An exposed β-strand poses a particular chemical problem for a binder. Its backbone amides and carbonyls can hydrogen-bond to water, so a partner has to replace those bonds in good geometry while accommodating the side chains on either side. The site here, on a protease complex subunit PrcB family protein from an unclassified Mangrovimonas, combined such a strand with a loop and a short helix, and mixed hydrophobic groups with charged ones. All structures and binding outcomes below were predicted from models of the two proteins together, and none was measured.

Target sequence: MRTHALIILVSIILLGCEPIDNQPDMIEIEPTLIAKDNLYGAGAEGLVEQKMIITEERAWKILLAQMNSVNNVSDNFSETDIDFSQYQVIAIFSEVLPNGGSSLDFNMTANVENIIFRINTLGSDGIATTVMTQPFLIVKIPISNLPIVFQ

Starting minibinder, 94 residues: REESREEREERREEILEKIKELIKEWDGDIEEFQELLQEFAANGIEIEVVIRGEDDELVIIVRVDIDGQIYEFELRSDDPDNNKKPIFEIYLLN

Here is the predicted structure of the unmutated complex.
Amino acid sequence: MRTHALIILVSIILLGCEPIDNQPDMIEIEPTLIAKDNLYGAGAEGLVEQKMIITEERAWKILLAQMNSVNNVSDNFSETDIDFSQYQVIAIFSEVLPNGGSSLDFNMTANVENIIFRINTLGSDGIATTVMTQPFLIVKIPISNLPIVFQ
Amino acid sequence: REESREEREERREEILEKIKELIKEWDGDIEEFQELLQEFAANGIEIEVVIRGEDDELVIIVRVDIDGQIYEFELRSDDPDNNKKPIFEIYLLN
Repeated sequence: MRTHALIILVSIILLGCEPIDNQPDMIEIEPTLIAKDNLYGAGAEGLVEQKMIITEERAWKILLAQMNSVNNVSDNFSETDIDFSQYQVIAIFSEVLPNGGSSLDFNMTANVENIIFRINTLGSDGIATTVMTQPFLIVKIPISNLPIVFQ
Repeated sequence: REESREEREERREEILEKIKELIKEWDGDIEEFQELLQEFAANGIEIEVVIRGEDDELVIIVRVDIDGQIYEFELRSDDPDNNKKPIFEIYLLN
């Protein structure tokens, strides 16, 4: 049960979400990949392992500045100017790893109750470097009243 | 392996008090929010964060897992003249 998201549940109610008394059905919410990469500052960017949902431009610009504090990593993003009147951003940062070759992948499904965001770490197969890396994944999705549940 | 229930409860209370102290030291400036998270991580606290805007405020929801018990904090960061200290509520969600 996901009642832990009091703020999220209240926001859904306050935004006038209609009662859903039909059968639970899958709905389509299309994610757009912004970035799937690694940070190479060995933690100097100051981003600990975390999962973030960002719905506001000021917070997004601060995240970008922090990610770019060691290397210009956002140069490789598909986009950096996000319209937060239509989209929200999901940003996932792993722990710093002792070697390279790891990456994050995701799978997302949605039903009438939740957006389920599944995160997988893909390890290196036969290519491992001794450089410390921090995998990250950034996705945008349309704004929704549905709670996002990470798995 | 043989940590008593009393010892686990004391450690959990110490972690919660550390979190409250760190939040009290934070003046609600969103640009310094990642520094707050770094202090949580330095104390072994796993975090999940939601940051959104509501009117003229930023609402930050932080979820922490302490020995399998999940706590949720709601922090508000807006005009410094109105909110010199963050207001928060703590919920045991378990």

In the starting model, the binder's first strand paired with target K51, I53 and T55. Its second helix and the preceding loop lay against the target's G46–V48 loop and helical residues R58, I62 and Q66. Every edit was made in the binder and compared with the working design, meaning the best one so far.

The first design carried R52->H, in the first strand, where arginine had packed on target T55. Predicted affinity rose. The pose shifted, and the histidine only grazed target H4, T55 and E56. A compact ring may have suited this spot better than a long, flexible chain, though such light contacts hardly explained the gain. H52 entered the working design.

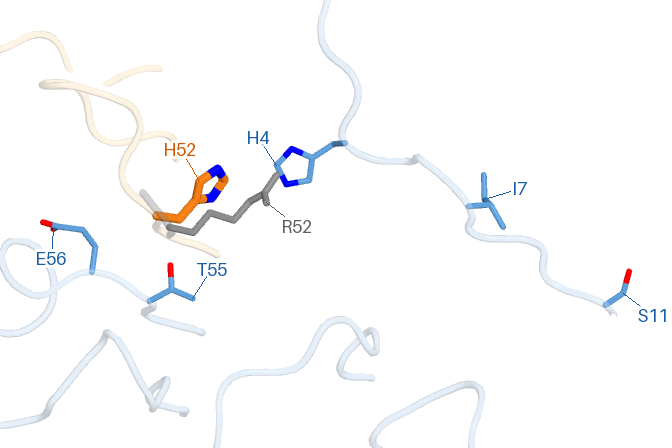
R52->H near target H4, T55 and E56, with the old side chain gray, the new one orange and target residues blue. The close-ups each come from a single predicted structure, whose polar contacts are dashed; only those that persist from model to model count as bonds in the text.

Next door, I51->W replaced a residue that paired through its backbone with target I53 and T55 and packed on target A59. The result was a large predicted loss, with no reliable placement of the binder. An indole was probably too bulky to fit against the target helix while the strands stayed paired.

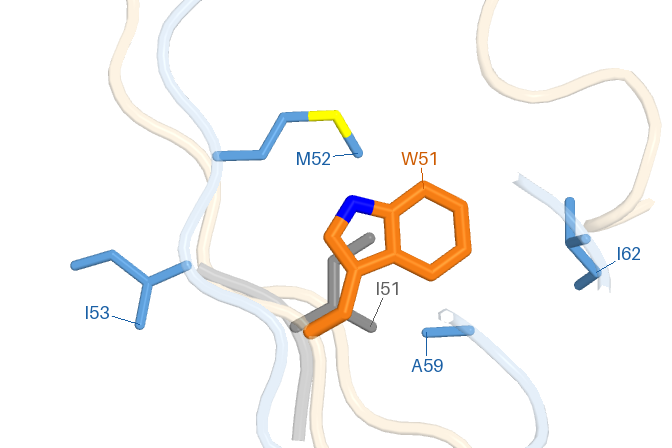
I51->W with target M52, I53, A59 and I62.

Q34->M/V49->F altered two parts of the interface. Q34, in the second helix, had packed on target L47 and Q66 and hydrogen-bonded to target Q50, while V49 had paired with the backbone of target K51 and I53. The modelled interaction became far weaker, and no convincing complex emerged. Methionine lacked the amide for that hydrogen bond and phenylalanine may have crowded the strands, but the two effects could not be separated.

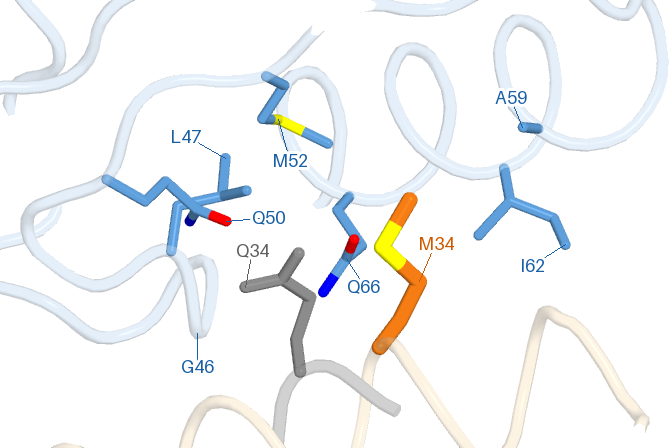
Q34->M with target L47, Q50 and Q66.

L58->A shortened a second-strand leucine that lay against target E56 and R58. Predicted affinity fell sharply, leaving the pose uncertain. Charged side chains have hydrocarbon stems, and leucine plausibly covered these in a way that a methyl group could not. It may also have supported the binder's own fold.

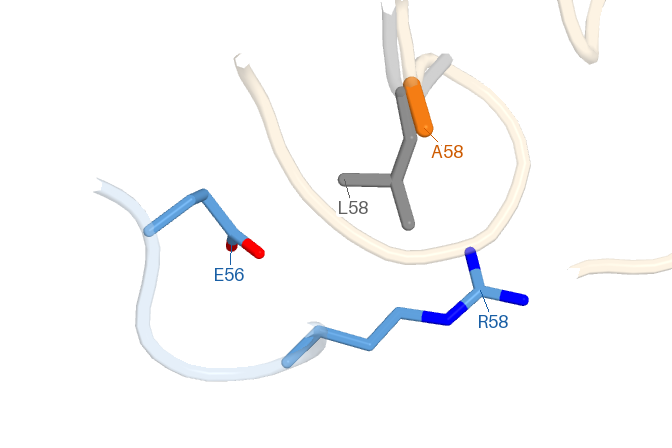
L58->A overlaid on the earlier pose, with target E56 and R58.

Q34->D/L58->Y changed both the glutamine bonded to target Q50 and the leucine on target E56 and R58. A large predicted loss followed, without a dependable pose. Aspartate was shorter and charged, and tyrosine much bulkier than leucine, so either could have been responsible.

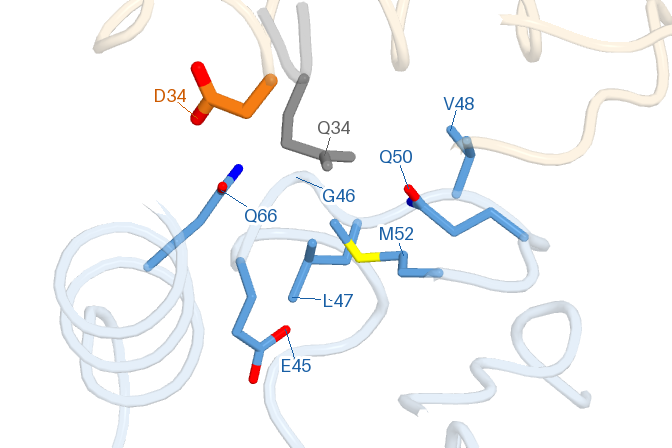
Q34->D overlaid on the earlier pose, with target L47, Q50 and Q66.

V50->I added one carbon to a first-strand valine that packed on target I53. The modelled interaction got weaker. Isoleucine still rested on target I53, so the contacts did not explain the loss, but extra hydrocarbon evidently brought no benefit.

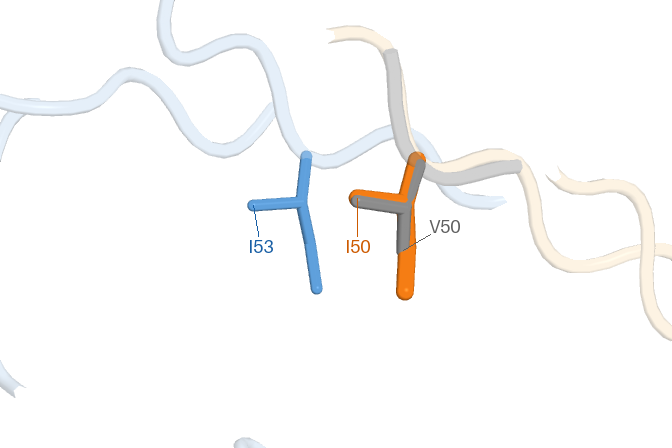
V50->I with target I53.

Q34->E exchanged an amide for a carboxylate at the position touching target L47, Q50 and Q66. Predicted affinity dropped steeply, and the binder could not be placed with confidence. The two side chains are nearly the same shape, which pointed to chemistry: glutamate normally cannot donate a hydrogen bond, and its charge is costly to bury. The aspartate and methionine tried earlier also lacked a donor.

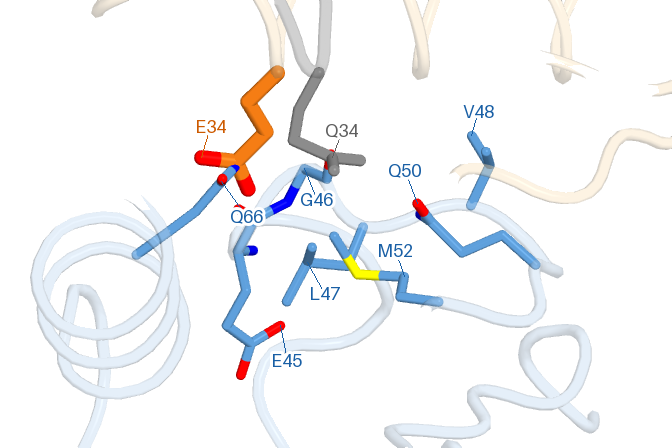
Q34->E overlaid on the earlier pose, with target L47, Q50 and Q66.

In I30->D/Q38->K, the loop isoleucine had packed on target I62, and the helical glutamine had touched target V48 and hydrogen-bonded to the backbone of target G46. The pair gave a large predicted loss and no trustworthy complex. Each edit put a charge beside a hydrophobic target side chain, a plausible cost, although neither was tested alone.

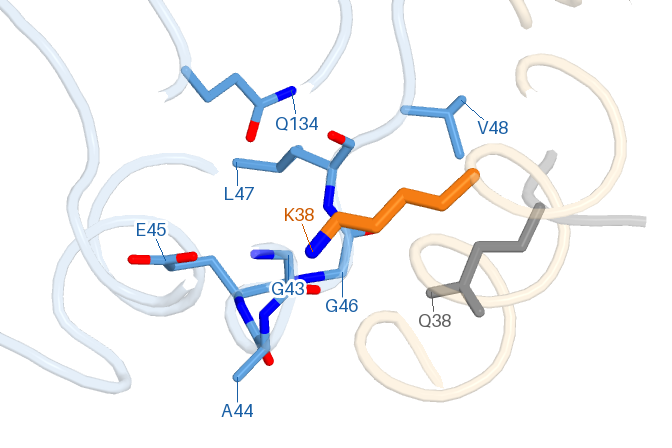
Q38->K overlaid on the earlier pose, with target G46 and V48.

L58->E/E74->D involved the leucine on target E56 and R58, and a third-strand glutamate that formed a salt bridge with target R2 in the working design. The modelled interaction was much weaker, with no settled pose. A carboxylate at 58 might have been repelled by target E56, and the shorter aspartate might have fallen short of target R2. Their shares remained unknown.

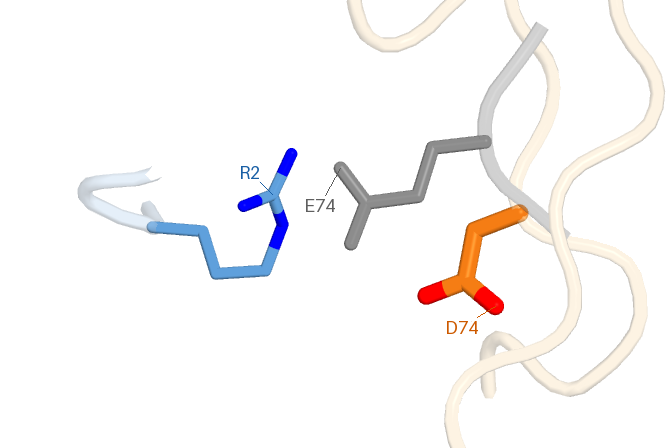
E74->D overlaid on the earlier pose, with target R2.

I51->Q/D56->E combined an edit to the strand residue packed on target A59 with one to a loop aspartate that had no steady target contact. Predicted affinity fell a long way, and the model offered no reliable arrangement. Position 51 was the likelier cause, though it was not isolated. Together with the tryptophan result, this suggested a need for a nonpolar side chain of moderate size.

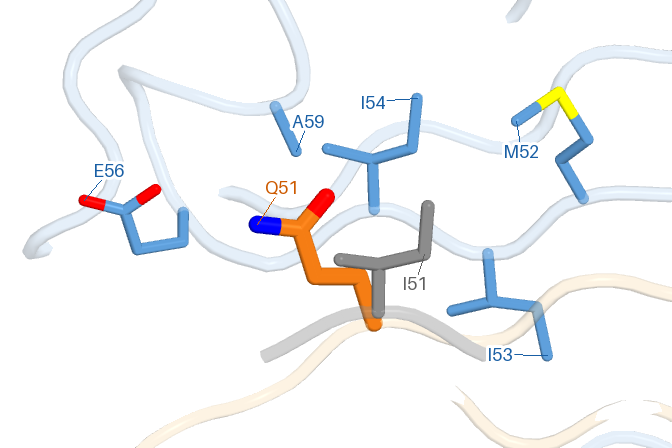
I51->Q overlaid on the earlier pose, with target M52, I53 and A59.

L58->P put proline into the second strand, in place of the leucine touching target E56 and R58. The predicted loss was large and the pose unresolved. Like alanine, proline lacked leucine's reach, and without a backbone NH it may have disturbed the binder's sheet as well.

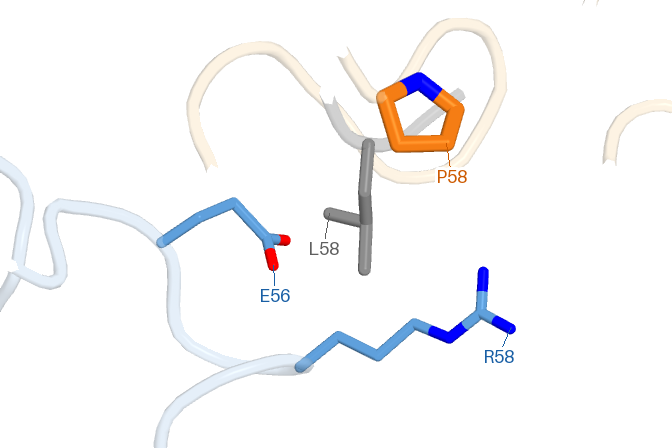
L58->P overlaid on the earlier pose, with target E56 and R58.

L92->P made the same substitution in a loop near the binder's C-terminus, where leucine had no lasting contact with the target. Predicted affinity rose. Proline made no steady contact either, so the interface offered no explanation, although a stiffer tail was one possibility. P92 joined H52 in the working design.

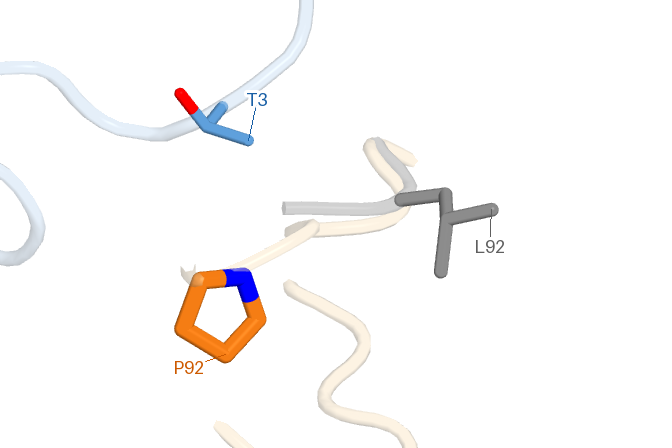
L92->P near target T3, with the old binder overlaid on the new pose.

E72->R reversed a charge in the third strand, at a position with no steady target contact. The modelled interaction weakened. Arginine found no regular partner, and the changes appeared elsewhere. Binder L58 regained a contact with target R58 that had lapsed in the working design, and binder D78 formed a salt bridge to that same arginine, but binder I47 lost its packing on target Q50. The effect was probably indirect, and added contacts did not guarantee a predicted gain.

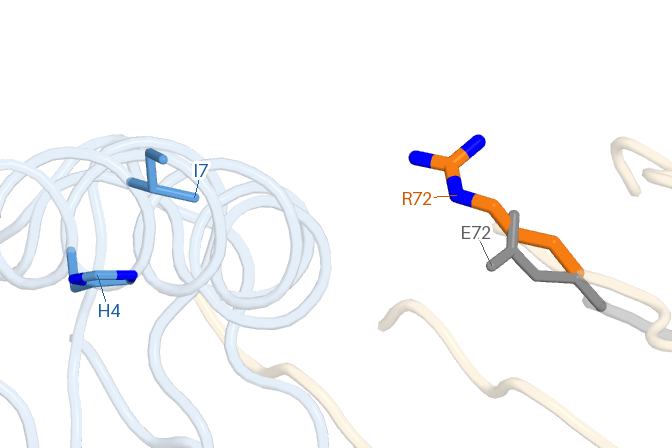
E72->R with target H4 and I7.

V50->Y placed an aromatic ring where valine had packed on target I53. This brought a predicted loss. The pose shifted, and tyrosine reached target L6 and T55 as well as I53. As with isoleucine, a larger hydrophobic surface did not help, perhaps because accommodating the ring moved the binder out of a better alignment.

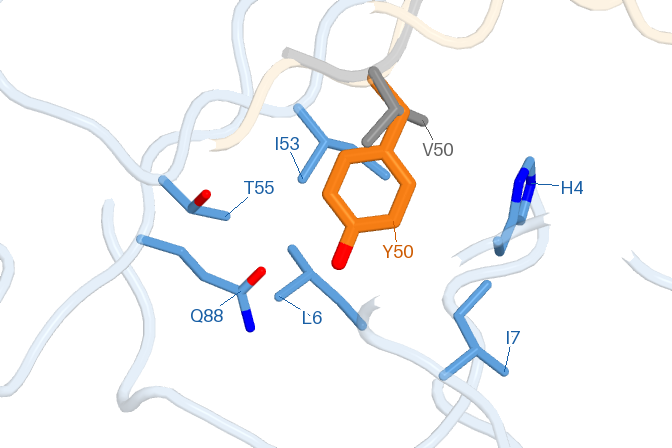
V50->Y with target L6, I53 and T55.

E31->N/L58->H replaced a loop glutamate lying on target I62 and the leucine lying on target E56. Predicted affinity fell sharply, and no credible pose remained. The loss of leucine could have sufficed, given the single edits at 58, so little could be concluded about position 31.

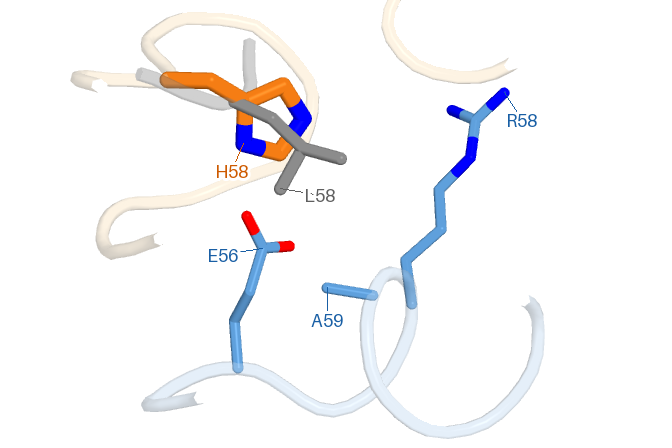
L58->H with target E56, R58 and A59.

V50->E/E72->Q introduced an acid in place of the valine on target I53 and removed one from a position without steady contacts. The modelled interaction got stronger. Glutamate still packed on target I53, and in a shifted pose binder Q38 packed on target G46 while binder H52 hydrogen-bonded to target T55. Glutamate's unbranched stem may have maintained the packing while its charge stayed in water, but neither edit could be credited alone. Both were carried into the working design.

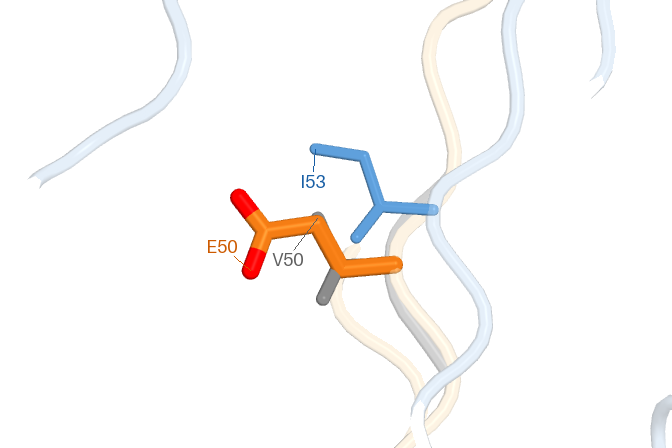
V50->E with target I53.

E50->K/L58->M changed the new glutamate on target I53 and the leucine on target E56. A large predicted loss resulted, with the binder's position left in doubt. Lysine might have been repelled by target K51, or flexible methionine might have been a poor substitute for branched leucine. Since every other design altered at 58 had also fared badly, this did not establish a charge preference at 50.

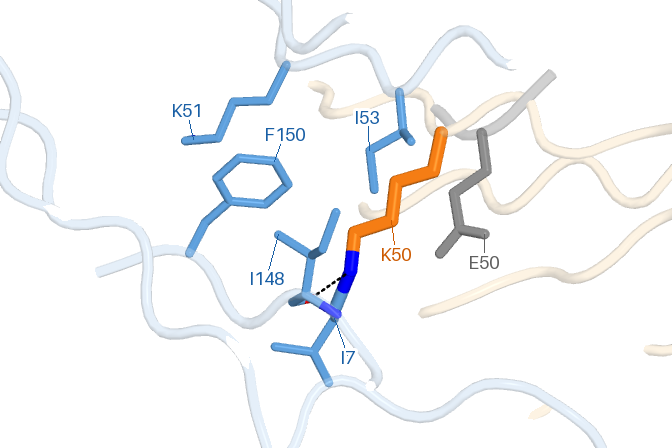
E50->K with target K51, I53 and F150.

V49->T swapped a methyl for a hydroxyl on the residue paired with target K51 and I53. Predicted affinity fell. Both backbone pairings survived, although the pose shifted. Threonine has almost the shape of valine, so its polarity was the likely cost, and the earlier phenylalanine variant was consistent with a preference for something small and nonpolar.

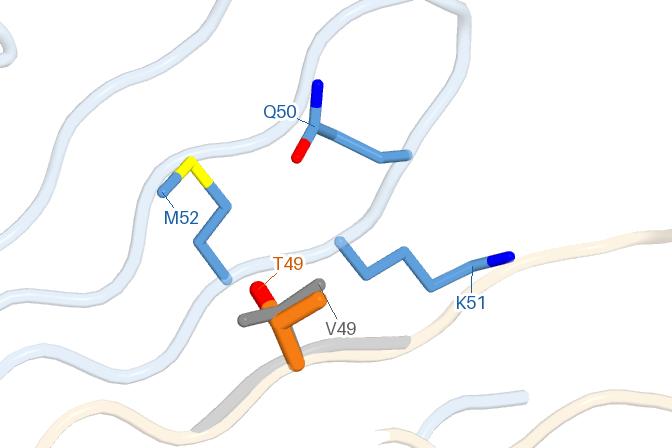
V49->T with target Q50, K51 and M52.

The best design overall therefore carried V50->E/R52->H/E72->Q/L92->P. It showed a large predicted gain over the start, and its interface was modelled with confidence.

Final sequence: REESREEREERREEILEKIKELIKEWDGDIEEFQELLQEFAANGIEIEVEIHGEDDELVIIVRVDIDGQIYQFELRSDDPDNNKKPIFEIYPLN

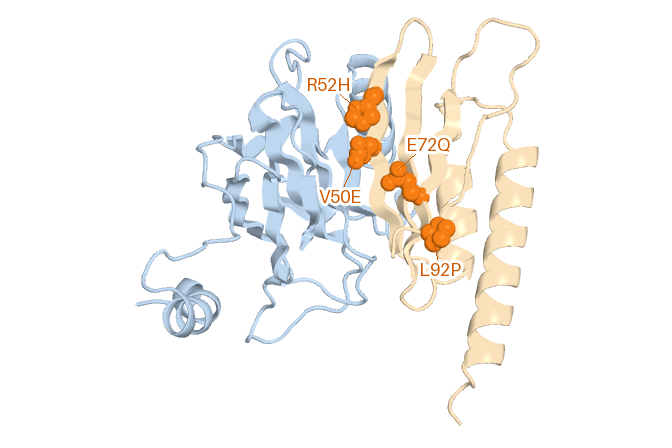
The whole final complex, with the target pale blue, the binder pale orange and the side chains that differ from the start as orange spheres.

The predictions favored a binder that extended the target's sheet, with the backbones of binder I47, V49 and I51 paired to target K51, I53 and T55. They favored small, nonpolar valine at 49, isoleucine at 51 against target A59, and leucine at 58 against target E56. At 34 they favored a neutral amide able to hydrogen-bond to target Q50. Binder Q38 on the target's G46–V48 loop, I30 and E31 on target I62, and D78 opposite target R58 also contributed contacts, though their individual importance was untested.

The room for predicted improvement lay around these anchors: histidine at 52 beside target T55, glutamate at 50 together with glutamine at 72, and proline in the tail at 92. The predictions argued against an acid at 34, a hydroxyl at 49, larger hydrophobic residues at 50 or 51, arginine at 72, and giving up the leucine at 58.